Shaping a minibinder for a DUF4433 domain-containing protein

An oily side chain gains from being buried, while a charged one pays for leaving water unless it finds a partner. This site on a DUF4433 domain-containing protein from Methylobacteriaceae presents both kinds, spread over helices and loops, so a binder must cover the first without stranding the second. The starting design is a three-helix minibinder of 64 residues.

Target sequence: MRLYHFTSLGHLPVIVATGGLWRGEVPVGDGSRTLRATWFTTDPDPRGHGLDGSAADKREVRITVVIPSSDRGLKHWLKFTRTSFGRLADECVEQLVRTGGGKRKAETWYIYPDQIPPAEFRAIEIRRPDGSYTHMEPADLAASVAHEGLEEAVRADFSEMRARMPSRAA

Starting binder sequence: MTLKDILIERLKGKSKKEIIEMGINKAMDVLIEKNYEELSEEEQFKIFKAVSSLFYSVAKAINK

The two are predicted to dock like this:
Amino acid sequence: MRLYHFTSLGHLPVIVATGGLWRGEVPVGDGSRTLRATWFTTDPDPRGHGLDGSAADKREVRITVVIPSSDRGLKHWLKFTRTSFGRLADECVEQLVRTGGGKRKAETWYIYPDQIPPAEFRAIEIRRPDGSYTHMEPADLAASVAHEGLEEAVRADFSEMRARMPSRAA
Amino acid sequence: MTLKDILIERLKGKSKKEIIEMGINKAMDVLIEKNYEELSEEEQFKIFKAVSSLFYSVAKAINK
């Protein structure tokens, strides 16, 4: 099955540094419980997948992967949450469908629990200002995190950034 | 074509300071999205370094 993952330019070097796509918190059932998994869609169009509310512009990058439809880890999200939780899932499903682009878009949503490394990416495409996508070779992604003599400057900036970030231990 | 080459093309005309600050802001956005408080400081730095180092190298390539 050909699947798309939408993310930002800022996430690409992180994907390399951490070894693959981030496994986020996917709501299931009534939404009070989550699974660690990566979101995918069968729809190559970035619109209607709930990407507009993110601090990062997740329409910037489209990553293509191929996961066999027989893979037991690959879940159709609507089918999975309704089959597993029945009507307890109704409100959470309605909220995510509304936040996205309606039921037609939500029927394209899949989740996968295993981390997918950059070596398994079939394509990486970068969105241009006109809305078209420019191809980047997946092999070129590793070169994007080139070795540099920047450690001291980067660590100073990190310390300064942490002092400014909201920190809520409670 | 690498991600650095794409960013050089997109960010030409911006100052070194602007590009570095953009990298810090993008790293911050990634950390916030990942609920950075649940990550160790070392994990947070690893993420920050990955983003910030890329933008530093872009700034060097564009500017004088």

Every structure here is predicted, and every binding outcome is inferred from those predictions rather than measured. Each candidate is made from, and compared with, the template, meaning the best design so far. Substituted residues belong to the binder, and their contact partners to the target.

1. Gln44→Asp and Val51→His alter helix 3. Gln44 lies against target Phe158 and hydrogen-bonds to Arg162, while Val51 grazes Gly10, Pro13 and Val14. The pair is predicted to make the design bind far worse. Asp44 forms salt bridges with Arg162 and Arg168, and His51 meets Gly10, but binder Tyr36 loses target Met165 and Pro166. A bulky, polar histidine may fit poorly beside a nonpolar patch.

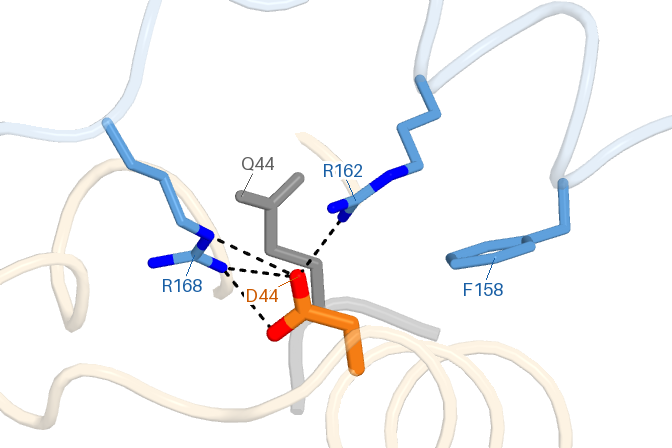
Gln44→Asp, with the old side chain gray, the new one orange, and target Phe158, Arg162 and Arg168 blue. Only one of the repeated predictions is pictured each time, with dashes for its possible hydrogen bonds; only those that persist from model to model count as bonds in the text.

2. Leu3→Pro and Leu54→His replace leucines in helices 1 and 3. Leu3 contacts target Leu12 and hydrogen-bonds through its backbone to Ser144, and Leu54 rests on Pro13. The predicted effect on binding is negative. Both replacements find nonpolar partners, but the Ser144 bond disappears. Proline's missing amide hydrogen or histidine's polarity could be responsible.

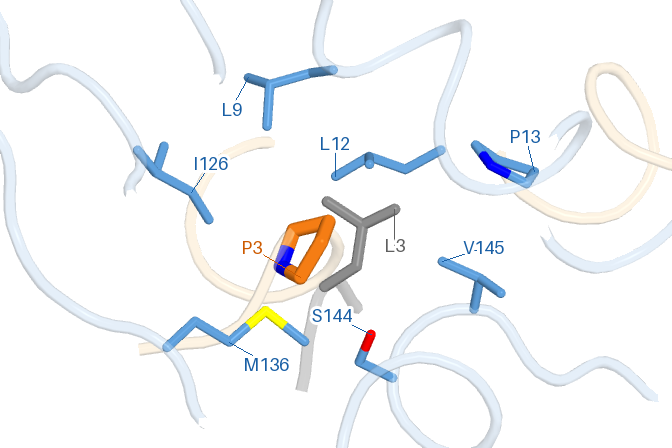
Leu3→Pro near target Leu12, Ile126, Met136 and Ser144.

3. Leu3→Lys changes the same neighbor of target Leu12, and Lys34→Arg changes a helix 2 residue lying against Trp22. This candidate's modelled grip is far looser than the template's. No reliable bound arrangement emerges, so contacts cannot explain the result, although burying a charge beside Leu12 would plausibly be costly.

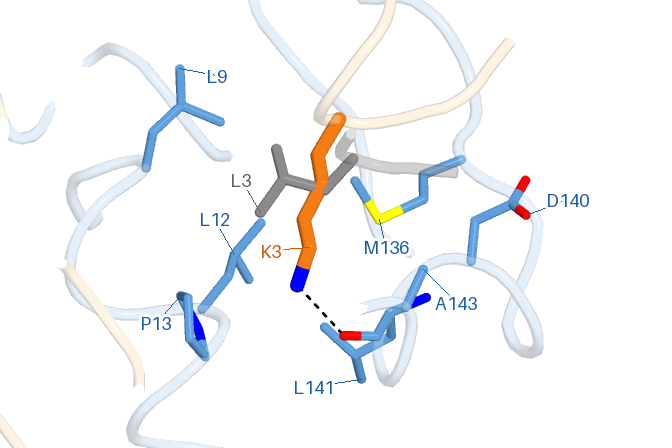
Leu3→Lys with target Leu9, Leu12, Pro13 and Met136.

4. Ser52→Thr and Tyr56→Phe sit in helix 3. Ser52 skims target Val154, while Tyr56 covers Leu150 and Val154 and hydrogen-bonds to Asp157. For this binder, the pair is computed to be roughly binding-neutral. Thr52 remains peripheral, and Phe56 trades the tyrosine's contacts for Glu148, suggesting that the hydroxyl's bond is dispensable.

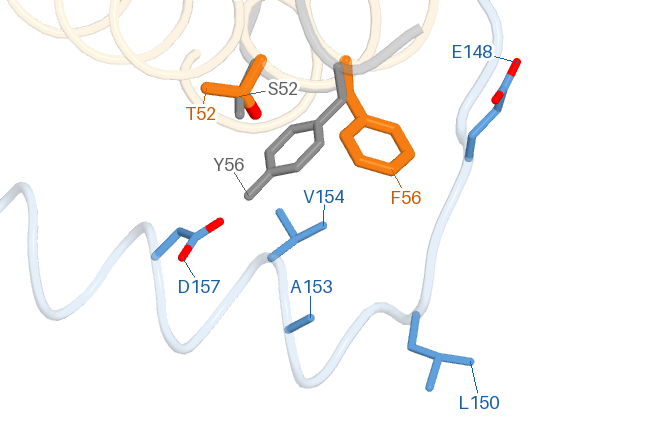
Tyr56→Phe and Ser52→Thr beside target Glu148, Leu150, Val154 and Asp157.

5. Lys49→Tyr and Tyr56→Ile replace helix 3 neighbors of target Val154 that also bond to Glu151 and Asp157, respectively. Carrying both, the binder is essentially unchanged in predicted binding. Tyr49 spreads over Leu150, Glu151 and Val154 and bonds to the His147 backbone, while Ile56 keeps only Leu150. Gains may offset losses, or neither position may be demanding.

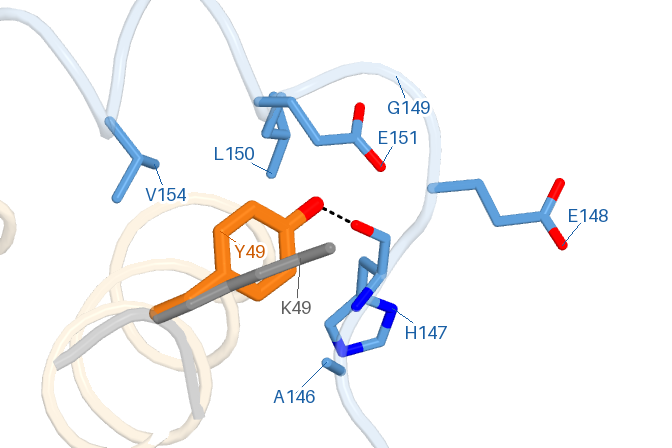
Lys49→Tyr among target His147, Leu150, Glu151 and Val154.

6. Phe45→Tyr and Ser53→Lys also lie in helix 3. Phe45 contacts target Glu151, Val154, Arg155 and Phe158, whereas Ser53 hardly reaches Leu150 and Val154. The pair appears beneficial to predicted binding, and this candidate becomes the template. Tyr45 keeps all but Glu151. Lys53 forms a salt bridge with that glutamate, lies along His147 and hydrogen-bonds to the backbones of His147 and Gly149. Its reach and charge offer a plausible explanation, though neither substitution is tested alone.

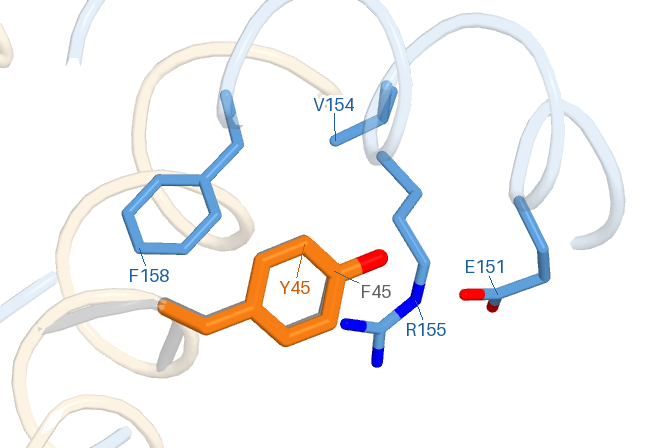
Phe45→Tyr with target Glu151, Val154, Arg155 and Phe158.

7. Met1→Tyr changes the binder's first residue, whose backbone bonds to target Asp140, and Leu54→Tyr changes a contact with Pro13 and His147. Together they are predicted to make the design bind far worse. Tyr1 loses the bond and only brushes Met136 and Glu137, while Tyr54 exchanges His147 for Ser144. Either loss could matter.

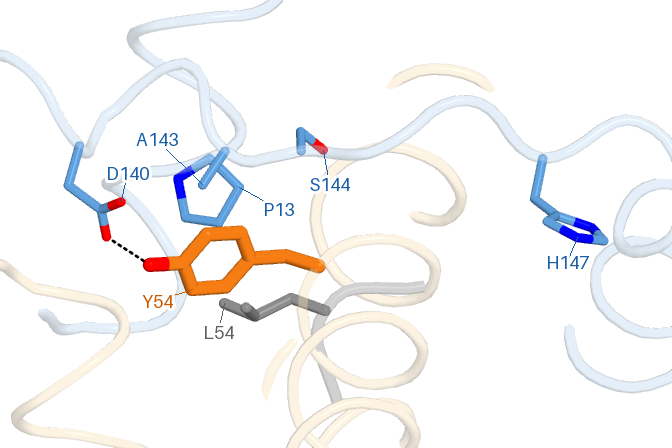
Leu54→Tyr near target Pro13, Ser144 and His147.

8. Ile24→Trp enlarges a helix 2 contact with target Asp157, and Gln44→Trp replaces the partner of Phe158 and Arg162. The computed effect on binding is negative. Trp24 bonds to Asp157 and reaches Glu160 and Arg164, and Trp44 adds Met165 and Arg168. However, the hydrogen bond to Arg162 goes, as do those from binder Tyr36 and Glu37 to the target backbone. The large rings may disturb the surrounding fit.

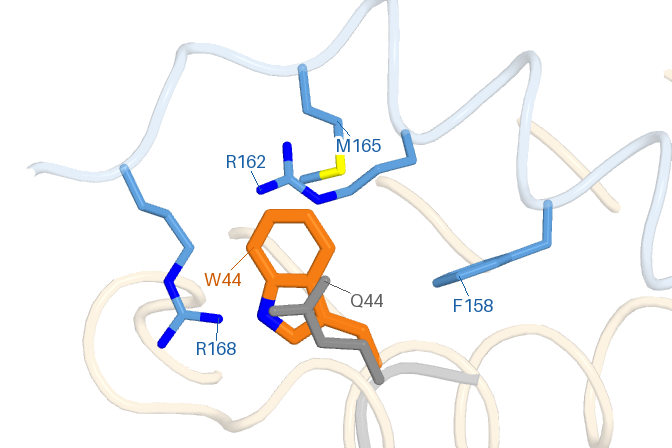
Gln44→Trp among target Phe158, Arg162, Met165 and Arg168.

9. Arg10→Gln shortens a helix 1 residue bonded to the backbone of target Arg127, and Val51→Lys replaces the light contact with Gly10, Pro13 and Val14. The predicted grip is far looser than before. Gln10 loses its bond. Lys51 bonds to the backbone of target Gly10 and presses on Val14, while binder Val30 and Glu33 lose contacts with target His11. An unpaired charge may be unwelcome here, though the missing arginine could also contribute.

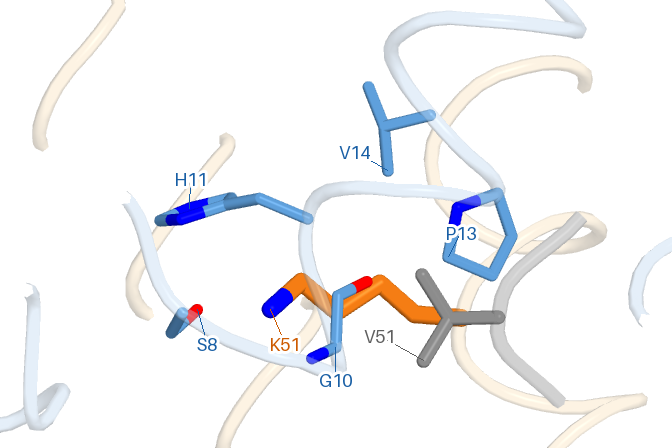
Val51→Lys beside target Gly10, His11, Pro13 and Val14.

10. Glu37→Trp alters a loop residue that touches target Arg168 and bonds to its backbone, and Tyr45→Ile removes a ring from Val154, Arg155 and Phe158. In the model, the pair is about binding-neutral. Trp37 stays against Arg168 without the bond, and Ile45 retains only Phe158. An aromatic ring at position 45 therefore seems optional.

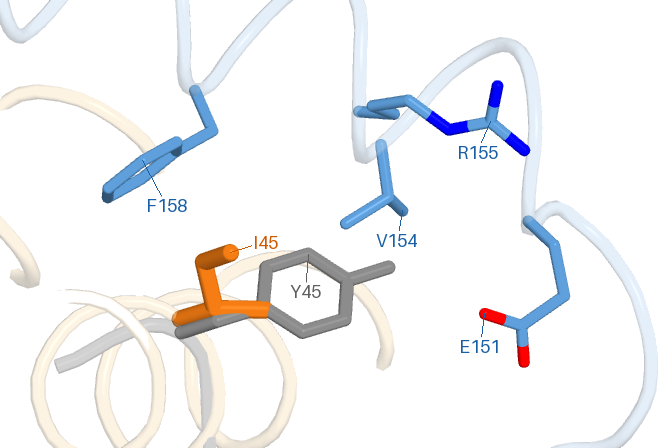
Tyr45→Ile with target Val154, Arg155 and Phe158.

11. Phe48→Met replaces a helix 3 ring seated among target Val154, Asp157, Phe158 and Met161, and Tyr56→Lys replaces another at Leu150, Val154 and Asp157. Carrying both, the binder is impaired in predicted binding relative to the template. Met48 keeps the same neighbors and Lys56 forms a salt bridge with Asp157, so these contacts do not explain the decline. Flexible chains may fill the space less well than rings, and binder Glu21 now approaches the like-charged target Glu160.

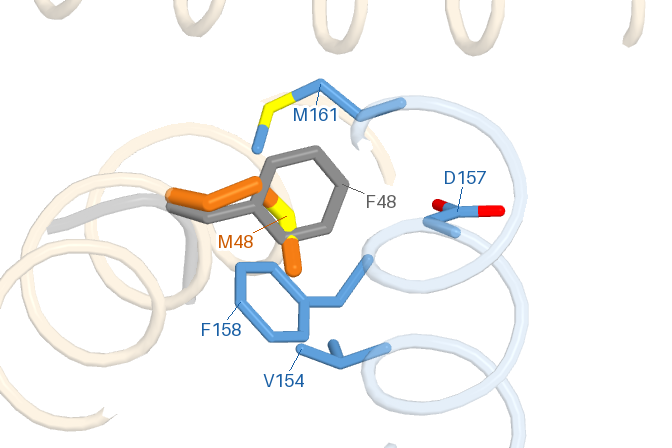
Phe48→Met among target Val154, Asp157, Phe158 and Met161.

12. Glu38→Asn removes a negative loop charge near target Glu25, and Lys49→Leu changes a contact with Val154. The pair appears inconsequential for predicted binding. Asn38 has no stable partner, Leu49 stays on Val154, and binder Lys53 loses its bonds to target Gly149 and Glu151. Relief of repulsion may balance that loss.

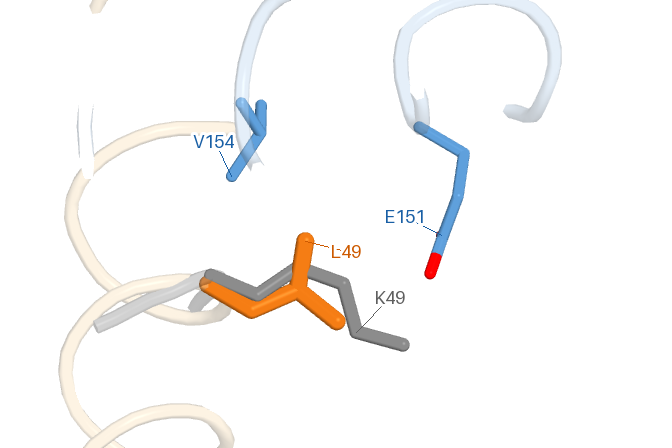
Lys49→Leu beside target Glu151 and Val154.

13. Lys34→Leu changes the residue against target Trp22, and Glu38→Lys reverses the charge facing Glu25. They are predicted to make the design bind better, and this candidate becomes the template. Leu34 stays on Trp22, now joined by binder Ile47, and Lys38 forms a salt bridge with Glu25. Turning repulsion into attraction and giving the tryptophan a nonpolar neighbor may both help, but their shares cannot be separated.

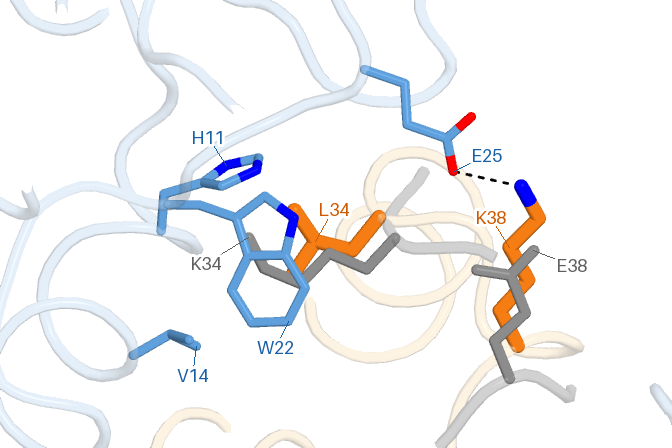
Lys34→Leu and Glu38→Lys near target Trp22 and Glu25.

14. Asp29→Asn neutralizes a helix 2 residue touching target Ala55 and Ala56, and Val51→Ile slightly enlarges the side chain near Gly10, Pro13 and Val14. The expected effect on binding is neutral. Asn29 keeps Ala55, and Ile51 settles on Gly10 and Val14, while binder Ala50 loses Val14. Position 51 seems to tolerate modest growth that stays nonpolar.

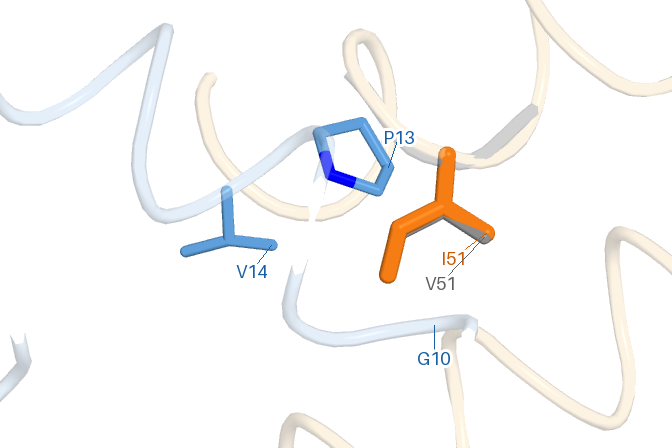
Val51→Ile with target Gly10, Pro13 and Val14.

15. Lys4→Ile changes a helix 1 residue with no lasting target contact, and Lys49→Arg changes a neighbor of Val154. The modelled grip is about as tight as before. Ile4 reaches Ser144, and Arg49 adds a salt bridge to Glu151. That glutamate already pairs with binder Lys53, so another partner may add little.

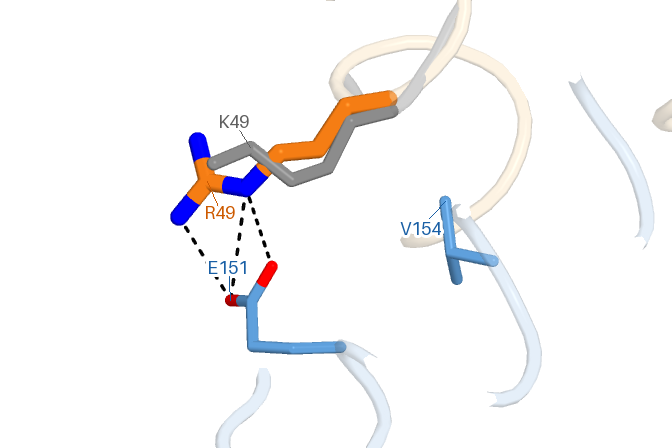
Lys49→Arg beside target Glu151 and Val154.

16. Val51→Asn puts a polar group near target Gly10, Pro13 and Val14, and Lys53→Met replaces the partner of His147, Gly149 and Glu151. For this binder, the pair hinders predicted binding. Asn51 contacts Pro13, while Met53 touches His147 and Val154 but loses lysine's polar bonds. Those bonds also vanish in candidate 12 without a net penalty, so the polarity of Asn51 may well contribute.

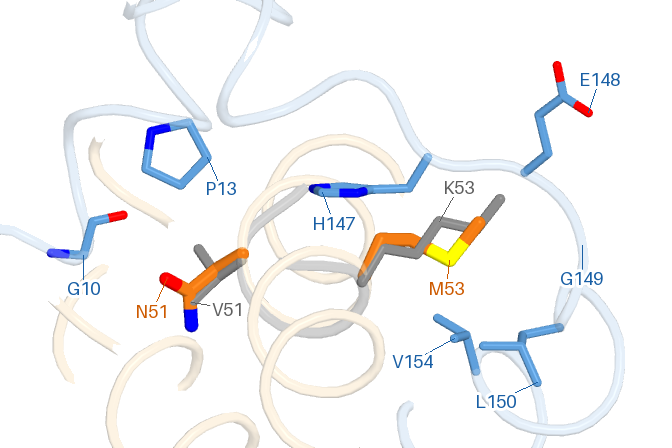
Lys53→Met and Val51→Asn near target Pro13, His147, Gly149 and Val154.

17. Glu33→Lys reverses a helix 2 charge that hydrogen-bonds to target His11 and pairs with Lys58, and Leu54→Met alters the contact with Pro13 and His147. Carrying both, the binder is greatly impaired in predicted binding. Lys33 merely grazes Trp22 and Ser54 of the target, Met54 loses Pro13, and binder Asp29 and Val30 also shed contacts. Repulsion from Lys58 plausibly unsettles helix 2, though methionine may add to the cost.

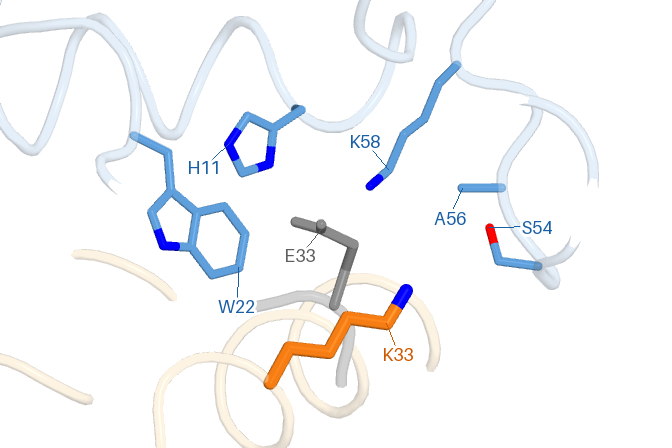
Glu33→Lys with target His11, Trp22, Ser54 and Lys58.

The best design overall is candidate 13, which carries Lys34→Leu, Glu38→Lys, Phe45→Tyr and Ser53→Lys. It is predicted to bind better than the starting design, and its interface is modelled with confidence.

Final binder sequence: MTLKDILIERLKGKSKKEIIEMGINKAMDVLIELNYEKLSEEEQYKIFKAVSKLFYSVAKAINK

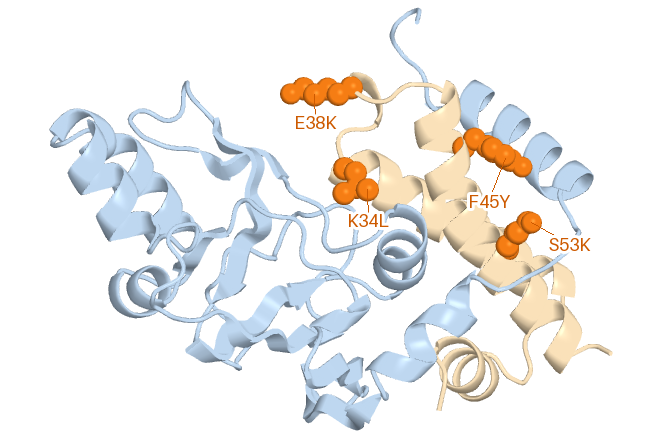
The whole final complex, with the target pale blue, the binder pale orange and the side chains that differ from the start as orange spheres.

Because substitutions come in pairs, the preferences of single positions remain inferences. The predictions favor a binder that covers the target's nonpolar patches with well-fitted side chains: Phe48 among target Val154, Phe158 and Met161, Leu3 on Leu12, Leu54 on Pro13, and Leu34 on Trp22. Around these they favor complementary charges, with binder Glu33 facing target Lys58, Lys38 facing Glu25, and Lys53 facing Glu151. They also favor keeping the hydrogen-bonding Arg10 and Gln44 of the binder, and valine or isoleucine at position 51.

Binder positions 45, 49 and 56 appear more forgiving, although 56 fares better in candidates that leave it uncharged. The predictions disfavor candidates with polar or charged residues at 51, proline or lysine at 3, a positive charge at 33, tryptophans at 24 and 44 together, or any tested replacement for Leu54. Added contacts alone do not ensure better predicted binding, which seems to depend on matching the local chemistry while preserving the fit nearby.